The starting design is a 72-residue minibinder of three helices, which lays its third helix along a largely helical surface of the target, a periplasmic heavy metal sensor from Bacteroidota. All structures and binding outcomes described here are computed predictions, not measurements.

Target sequence: MKRNIVIILITALSALSYAQPPSDIRTQMDVEKNIFFTQHIGLTQEQAPEFWNLYNAYQKEEAELRQQEEELIEKGIADNLSEAQYAHIRASIAFNEKRRRESKDNFFKQLDKILTPKQMILFCKTTKEYRGMLLQRLKPTNSRHKK

Starting binder sequence: SVAEILESLKRMLKIVAPRGDEELKETIEEIERLLEEAKTSDNPEEILYKAATLIEIIEVIIELDFDDDDDD

Predicted structure:
Amino acid sequence: MKRNIVIILITALSALSYAQPPSDIRTQMDVEKNIFFTQHIGLTQEQAPEFWNLYNAYQKEEAELRQQEEELIEKGIADNLSEAQYAHIRASIAFNEKRRRESKDNFFKQLDKILTPKQMILFCKTTKEYRGMLLQRLKPTNSRHKK
Amino acid sequence: SVAEILESLKRMLKIVAPRGDEELKETIEEIERLLEEAKTSDNPEEILYKAATLIEIIEVIIELDFDDDDDD
Repeated sequence: MKRNIVIILITALSALSYAQPPSDIRTQMDVEKNIFFTQHIGLTQEQAPEFWNLYNAYQKEEAELRQQEEELIEKGIADNLSEAQYAHIRASIAFNEKRRRESKDNFFKQLDKILTPKQMILFCKTTKEYRGMLLQRLKPTNSRHKK
Repeated sequence: SVAEILESLKRMLKIVAPRGDEELKETIEEIERLLEEAKTSDNPEEILYKAATLIEIIEVIIELDFDDDDDD
């Protein structure tokens, strides 16, 4: 009984971990991101611990809310629901989107307390730059011939 | 466990793909090809590692999209 429950929980957590079977890949990417952001925002040694605490807490909350939205959407595309059920799911999605916006606003308010206005601008710039670098990393480099 | 990993990755792709992100479309198709290749490969671990890497990059890209639908 308890062993089967543990196996089910581990399996569910793996699925809830957003399809991340090799955990070391995500850890390496988090290290890379931390270095890039710290350097490009110009975080001081005093600022960095609280910045990363706030950033990681926001990302965890955002990931949970994003997953809840995806689950609601998946439920809502079923063909055999009543219109009342569709309306309830639609309202739940809208409420979830509101919570995501509030979470982001709170995160930025907390960052304003520890970063200078210039660093806040650099945070926005750094985020866009790193996202662009990751998008470039996804582009195939003639994968048919390279490997 | 390879089959469990494969099914989990496919389920995640189903969630990501309908969001209509054209920037990621070619990569999602590449991930799908890698997952199918892994089913019959002599070295599925290496193929699944490549697919997982692409999926992790996509997840981080999504996390970095602070202007998803309402920054205008």

On that third helix, binder Ile57, Val60, Ile61 and Leu64 cover a nonpolar strip that includes target Met29, Phe37, Tyr130, Leu134 and Leu138. Binder Phe66 reaches an aromatic cluster around target Phe108 and Phe123. Along the margins, binder Glu56 and Glu63 pair with target Arg26, binder Glu23 and Asp65 with target Arg131, and binder Arg19 with target Glu70. The chain ends in a run of aspartates. Each step modifies the running best, initially this design, and its replacements are kept only if the result ranks higher.

Step 1 changes Glu63 to Leu, Asp69 to Arg and Asp71 to Glu, and the design ranks lower. Glu63 forms salt bridges with target Arg26 and Lys33 and a backbone hydrogen bond to target Gln59, whereas leucine only rests against target Glu62. Neither new tail residue holds a contact. The lost polar bonds are the likeliest cause, although the three replacements are not separated.

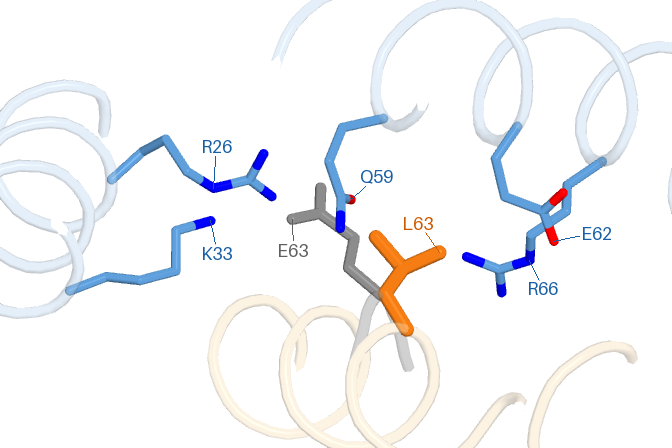
Glu63 to Leu near target Arg26, Lys33, Gln59 and Glu62, with the old side chain gray, the new one orange and target residues blue. Here and below, any dashes link polar atoms that lie close in one sampled model; the description keeps to bonds found in a majority of the models.

In step 2, Glu63 to Lys alone is predicted to be deleterious. Both salt bridges disappear, the lysine merely grazes target Gln59, and the binder shifts. A positive charge is presumably unwelcome beside target Arg26 and Lys33.

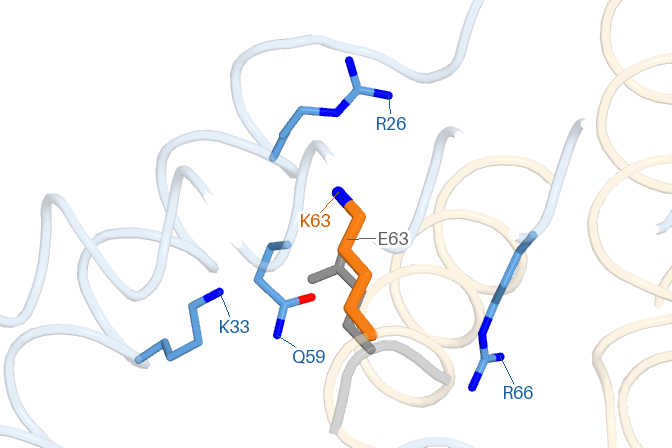
Glu63 to Lys, with target Arg26, Lys33, Gln59 and Arg66.

Step 3 combines Leu9 to Lys, Leu64 to Gln and Phe66 to Asn, giving a far poorer predicted binder. Gln64 makes only glancing contacts where leucine sits against target Phe37, Thr127, Tyr130 and Arg131. Asn66 leaves the aromatic cluster for a backbone hydrogen bond to target Arg100, and the binder moves. Polar amides probably cover these nonpolar surfaces badly. Position 9 makes no lasting target contact, but a lysine there could also disturb the binder's fold.

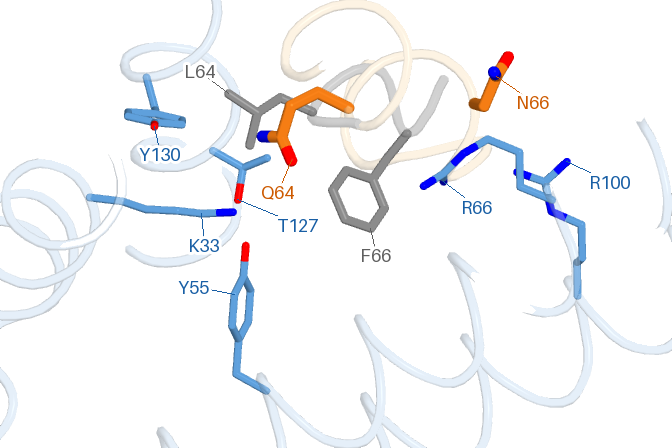
Phe66 to Asn and Leu64 to Gln near target Arg100, Thr127 and Tyr130, with the old binder overlaid on the new pose.

With Asp67 to Ile in step 4, predicted binding is improved. The aspartate's salt bridge to target Lys128 gives way to packing against target Tyr55, Phe108, Phe123 and Thr127, plus a backbone hydrogen bond to target Lys104. The binder adjusts, and its Phe66 moves onto target Glu62 and Arg66. Burying a hydrophobic side chain among the aromatic rings appears to be worth more than the ion pair. This design becomes the running best.

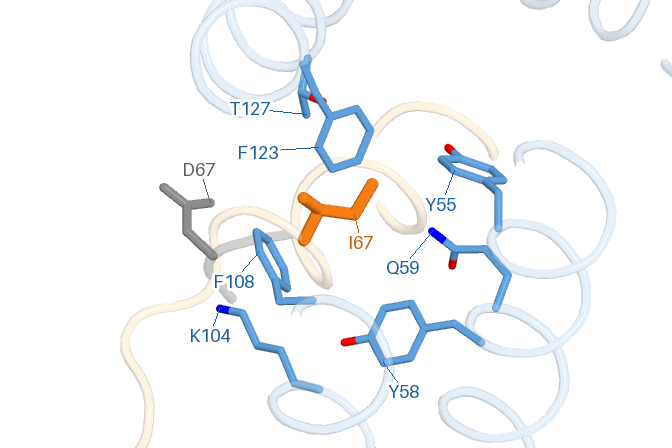
Asp67 to Ile near target Tyr55, Lys104, Phe108 and Phe123, with the old binder overlaid on the new pose.

Step 5, Tyr49 to Arg, is predicted to be neutral. Tyrosine leans on target Ile25 and arginine on target Gln20, so one peripheral contact seems to substitute for another. Tyr49 stays.

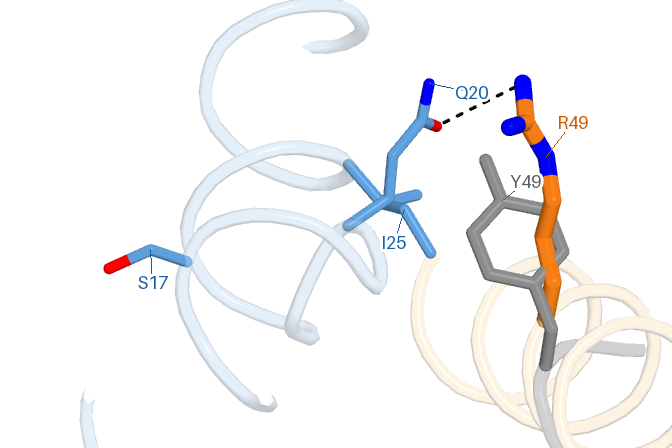
Tyr49 to Arg, with target Ser17, Gln20 and Ile25.

Step 6 changes Leu48 to Ala and ranks far worse. Neither side chain has a persistent contact with the target, yet the binder adopts a different pose. Direct contacts do not explain this; the leucine may support the helical bundle that presents the binding face.

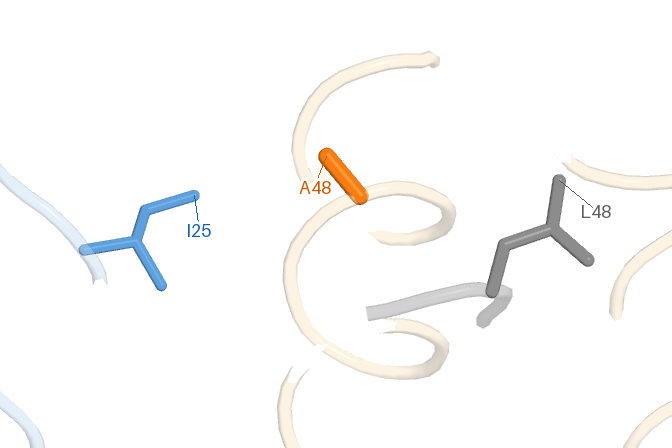
Leu48 to Ala and target Ile25, with the old binder overlaid on the new pose.

Step 7 introduces Glu23 to Asn, Glu45 to Gln and Ala52 to Val, and predicted binding is reduced. Asn23 loses the salt bridge to target Arg131 and most of the contact with target Leu135. Gln45 adds a hydrogen bond to target Ser17, and Val52 meets target Leu13. The loss at position 23 plausibly outweighs these additions, though no replacement is tested alone.

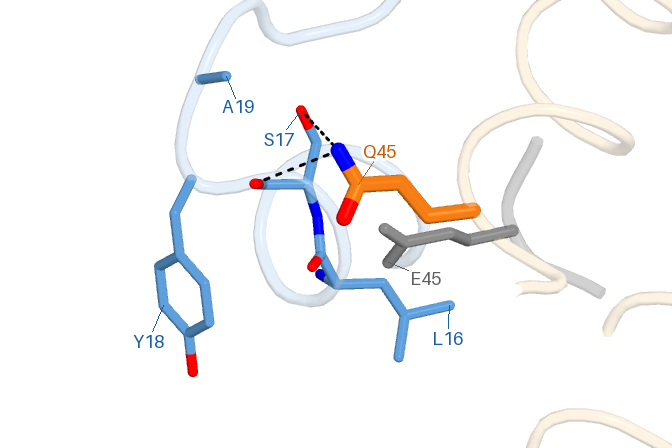
Glu45 to Gln, with target Leu16, Ser17, Tyr18 and Ala19.

In step 8, Glu63 to Ser, Leu64 to Asn and Phe66 to Tyr together rank far lower. Ser63 forms neither of the glutamate's salt bridges. Asn64 hydrogen-bonds to the backbone of target Thr127 but gives up the leucine's packing there and on target Tyr130 and Arg131. Tyr66 still lies against target Glu62 and Arg66, so suspicion falls mainly on the other two replacements.

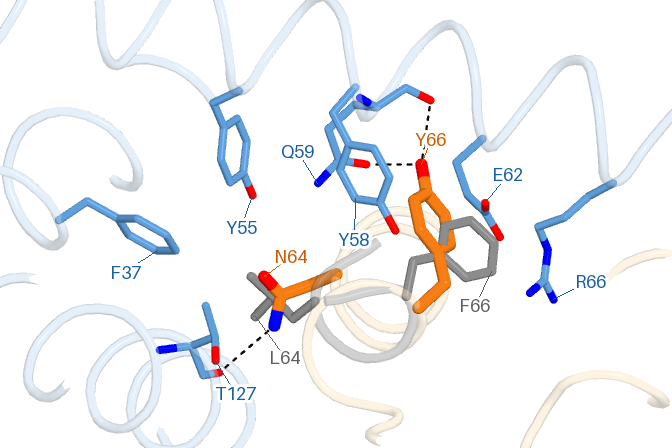
Phe66 to Tyr and Leu64 to Asn, with target Tyr58, Glu62, Arg66 and Thr127.

Met12 to Arg, in step 9, leaves predicted binding essentially unchanged. Neither residue engages the target steadily, and a lost contact between binder Ile67 and target Phe108 has no evident cost. The running best retains methionine.

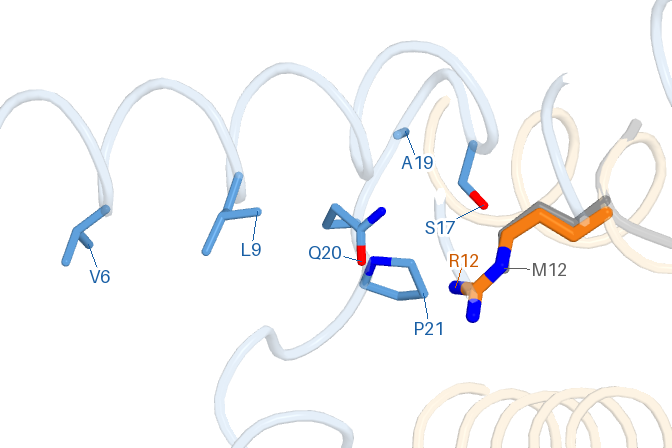
Met12 to Arg, with target Ser17, Ala19, Gln20 and Pro21.

Step 10 changes Asp68 to Tyr and yields a better predicted binder. In the running best, this aspartate just beyond the third helix pairs with target Lys128. Tyrosine instead settles against target Phe108, Phe123, Cys124 and Thr127, next to binder Ile67. As in step 4, covering the aromatic cluster seems to repay a lost salt bridge, even though binder Glu63 also parts from target Lys33. Tyr68 is carried forward with Ile67.

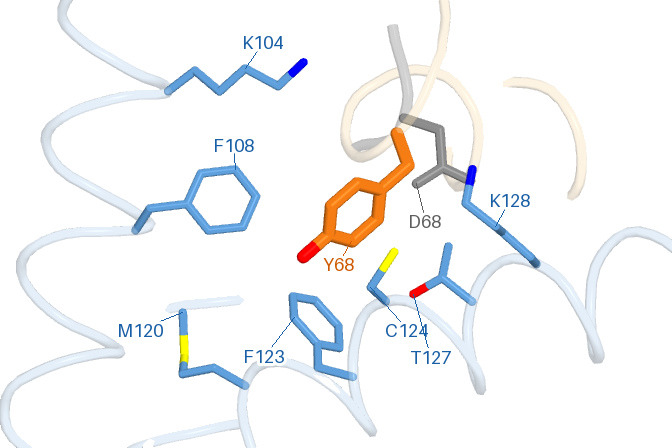
Asp68 to Tyr, with target Phe108, Phe123, Cys124, Thr127 and Lys128.

Step 11 joins Met12 to Arg, Phe66 to Val and Asp69 to Gly, and ranks about the same. Positions 12 and 69 hold no target contact before or after. Val66 keeps target Glu62, releases target Ala63 and Arg66, and moves its backbone hydrogen bond from target Tyr58 to Lys104. With binder Ile67 and Tyr68 occupying the cluster, a ring at position 66 appears dispensable. The set is not adopted.

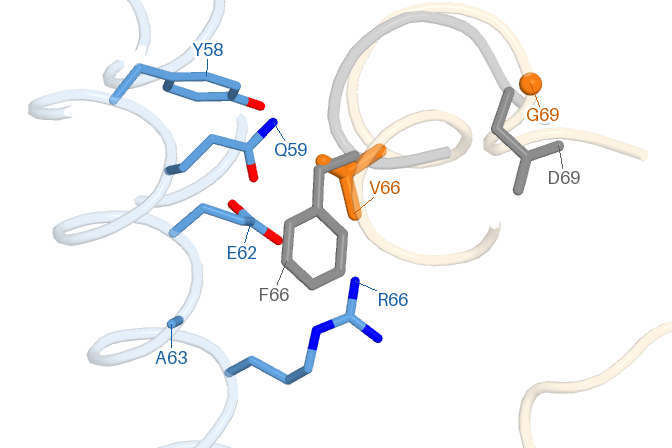
Phe66 to Val and Asp69 to Gly, with target Tyr58, Glu62, Ala63 and Arg66.

In step 12, Val60 to Ile is predicted to be neutral. Both branched side chains touch target Arg26, Met29 and Leu134, suggesting room for an extra carbon but little reward for it here. The running best is unchanged.

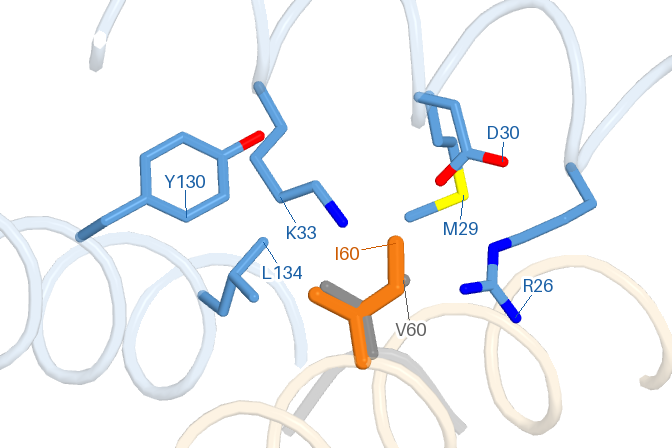
Val60 to Ile, with target Arg26, Met29 and Leu134.

Step 13, Val60 to Arg, ranks worse. Arginine gains a salt bridge to target Asp30 and a hydrogen bond to the backbone of target Arg26, but brings its charge close to target Arg26 and Lys33. The binder shifts, and its Glu59 and Glu63 both lose their pairing with target Arg26. The new bonds apparently fail to offset the repulsion and the disrupted network.

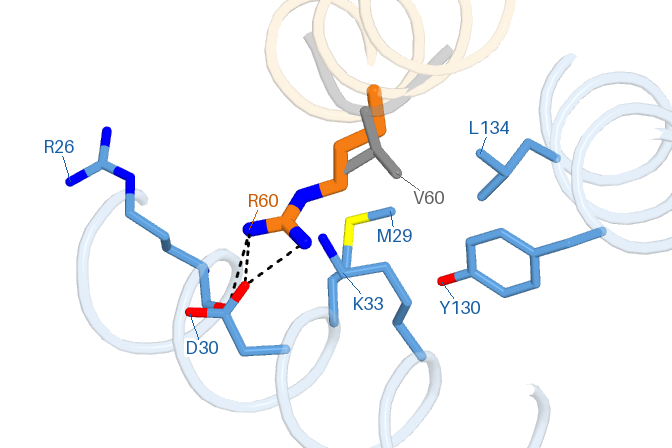
Val60 to Arg, with target Arg26, Met29, Asp30 and Lys33.

Step 14 changes Lys10 to Glu, Glu23 to Asp and Leu54 to Ile, and predicted binding is sharply reduced. The binder takes a different pose. The shorter Asp23 only brushes target Arg131 and leaves target Leu135, while Ile54 still meets target Leu138 and position 10 stays out of contact. Lost reach at position 23 would agree with step 7, but the charge reversal or the β-branched isoleucine could also unsettle the binder's helices.

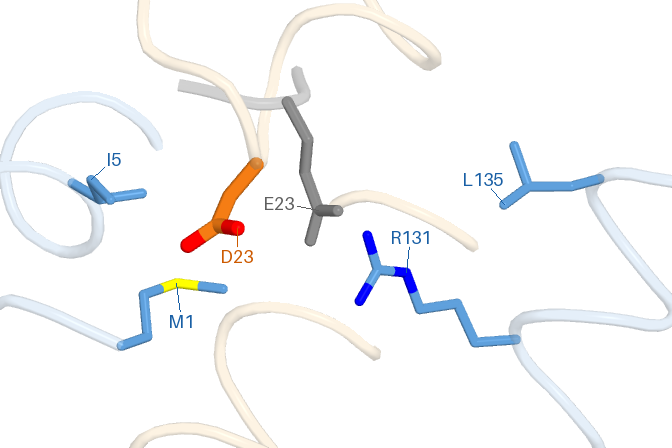
Glu23 to Asp, with target Arg131 and Leu135.

Leu64 to Phe, in step 15, makes a poorer predicted binder. The ring retains target Thr127, Tyr130 and Arg131 and also reaches target Lys33 and Phe37. However, the pose shifts, separating binder Arg19 from target Glu70 and breaking the backbone hydrogen bond from binder Phe66 to target Tyr58. The larger residue seems to fit only at the expense of contacts elsewhere.

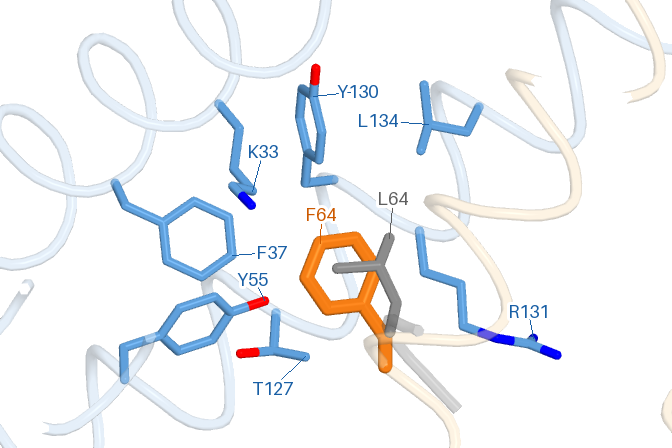
Leu64 to Phe, with target Lys33, Phe37, Thr127, Tyr130 and Arg131.

Step 16 changes Ile5 to Phe, which ranks lower. Neither residue contacts the target consistently, but the binder moves, and its Arg19 and Glu23 lose their salt bridges to target Glu70 and Arg131. The effect is probably indirect, perhaps through altered packing between the binder's helices.

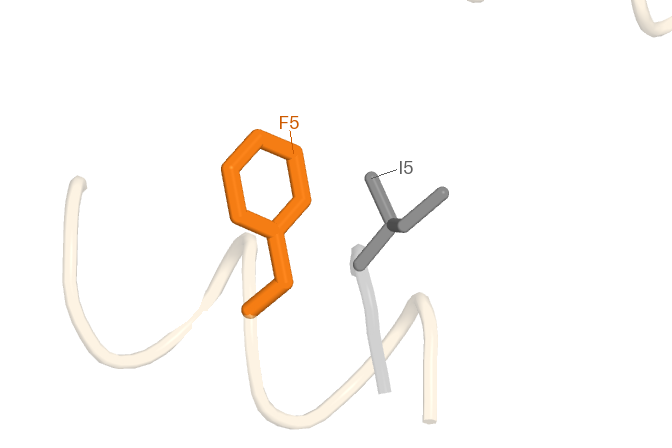
Ile5 to Phe, with the old binder overlaid on the new pose and no target residue near enough to draw.

In step 17, Glu63 to Pro is predicted to be strongly deleterious. Proline loses both the salt bridge to target Arg26 and the contacts with target Gln59, and in the shifted pose binder Glu56 and Val60 no longer rest on target Arg26. Lacking an amide hydrogen, proline probably also distorts the main binding helix.

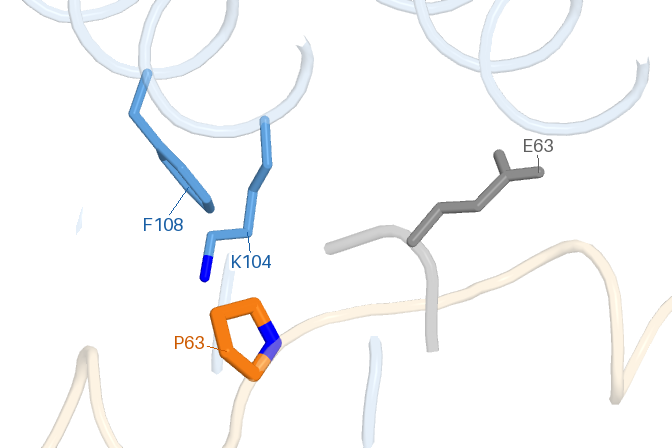
Glu63 to Pro and target Lys104 and Phe108, with the old binder overlaid on the new pose.

Step 18, Ile61 to Met, ranks about level with the running best and is not kept. Methionine touches the same target residues, Arg131, Leu134, Leu135 and Leu138, so this patch seems to accept more than one hydrophobic shape.

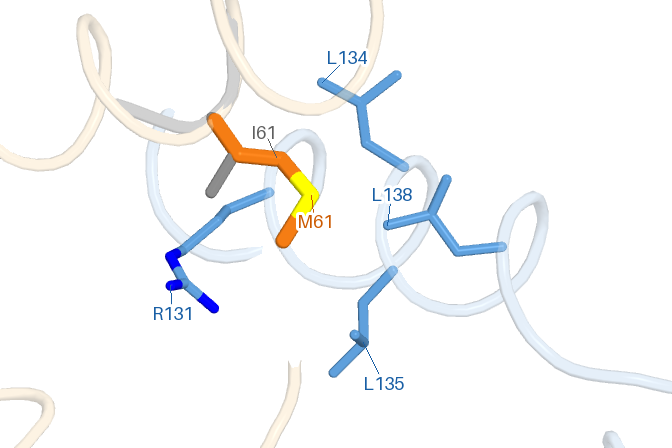
Ile61 to Met, with target Arg131, Leu134, Leu135 and Leu138.

Step 19 combines Met12 to Arg, Glu56 to Ala and Val60 to Ile, and the design ranks higher. Ala56 gives up a salt bridge to target Arg26 but lies against that residue and target Met29. Ile60 extends to target Lys33, binder Leu64 regains target Phe37, and Arg12 only skims target Pro22 and Arg26. Arg12 and Ile60 are each neutral alone, which points to Ala56 or to the combination: a small residue at 56 may let the isoleucine one turn away sit more closely. Ala56 is not tested separately, and all three are kept.

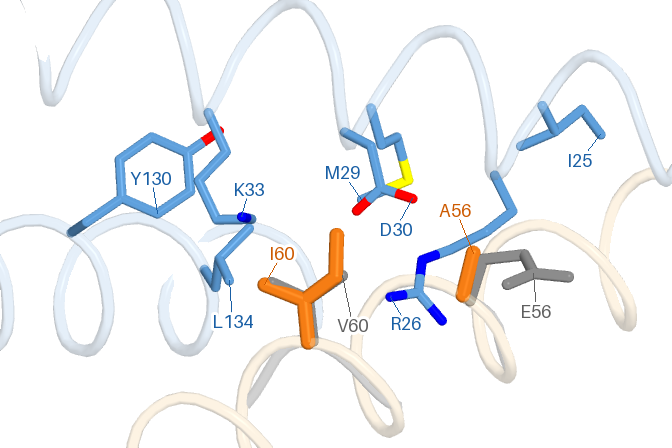
Val60 to Ile and Glu56 to Ala, with target Ile25, Arg26, Met29, Lys33 and Leu134.

The overall best design thus carries Met12 to Arg, Glu56 to Ala, Val60 to Ile, Asp67 to Ile and Asp68 to Tyr. It ranks far better than the starting design, and its interface is predicted with confidence.

Final binder sequence: SVAEILESLKRRLKIVAPRGDEELKETIEEIERLLEEAKTSDNPEEILYKAATLIAIIEIIIELDFIYDDDD

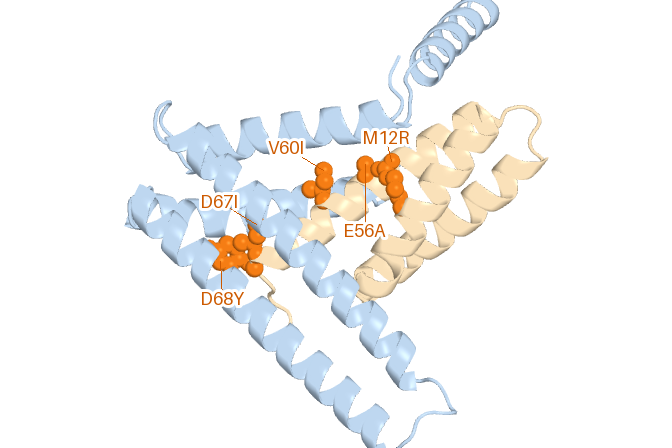
The whole final complex, with the target pale blue, the binder pale orange and side chains that differ from the start as orange spheres.

Against this target, the predictions favor a helix whose hydrophobic face continues into the residues at its end. Binder positions 57, 60, 61 and 64 cover the strip around target Met29, Tyr130 and Leu134 with medium-sized aliphatic side chains: valine or isoleucine serves at 60, isoleucine or methionine at 61, and leucine is preferred to phenylalanine at 64. The clearest single gains come from isoleucine at 67 and tyrosine at 68, which replace aspartates and cover target Phe108 and Phe123. Position 49 tolerates change, as does 66 once that cluster is covered, and alanine suits 56 at least alongside Ile60 and Arg12.

Around this core, the predictions favor glutamate at binder position 63, facing target Arg26 and Gln59, and probably at 23, facing target Arg131, although position 23 is varied only in combinations. They disfavor positive charge at 60 or 63, proline within the binding helix and, judging from combined replacements, polar amides at 64. They also caution against shrinking binder Leu48 or enlarging binder Ile5, since a side chain can alter the modelled pose without itself holding on to the target.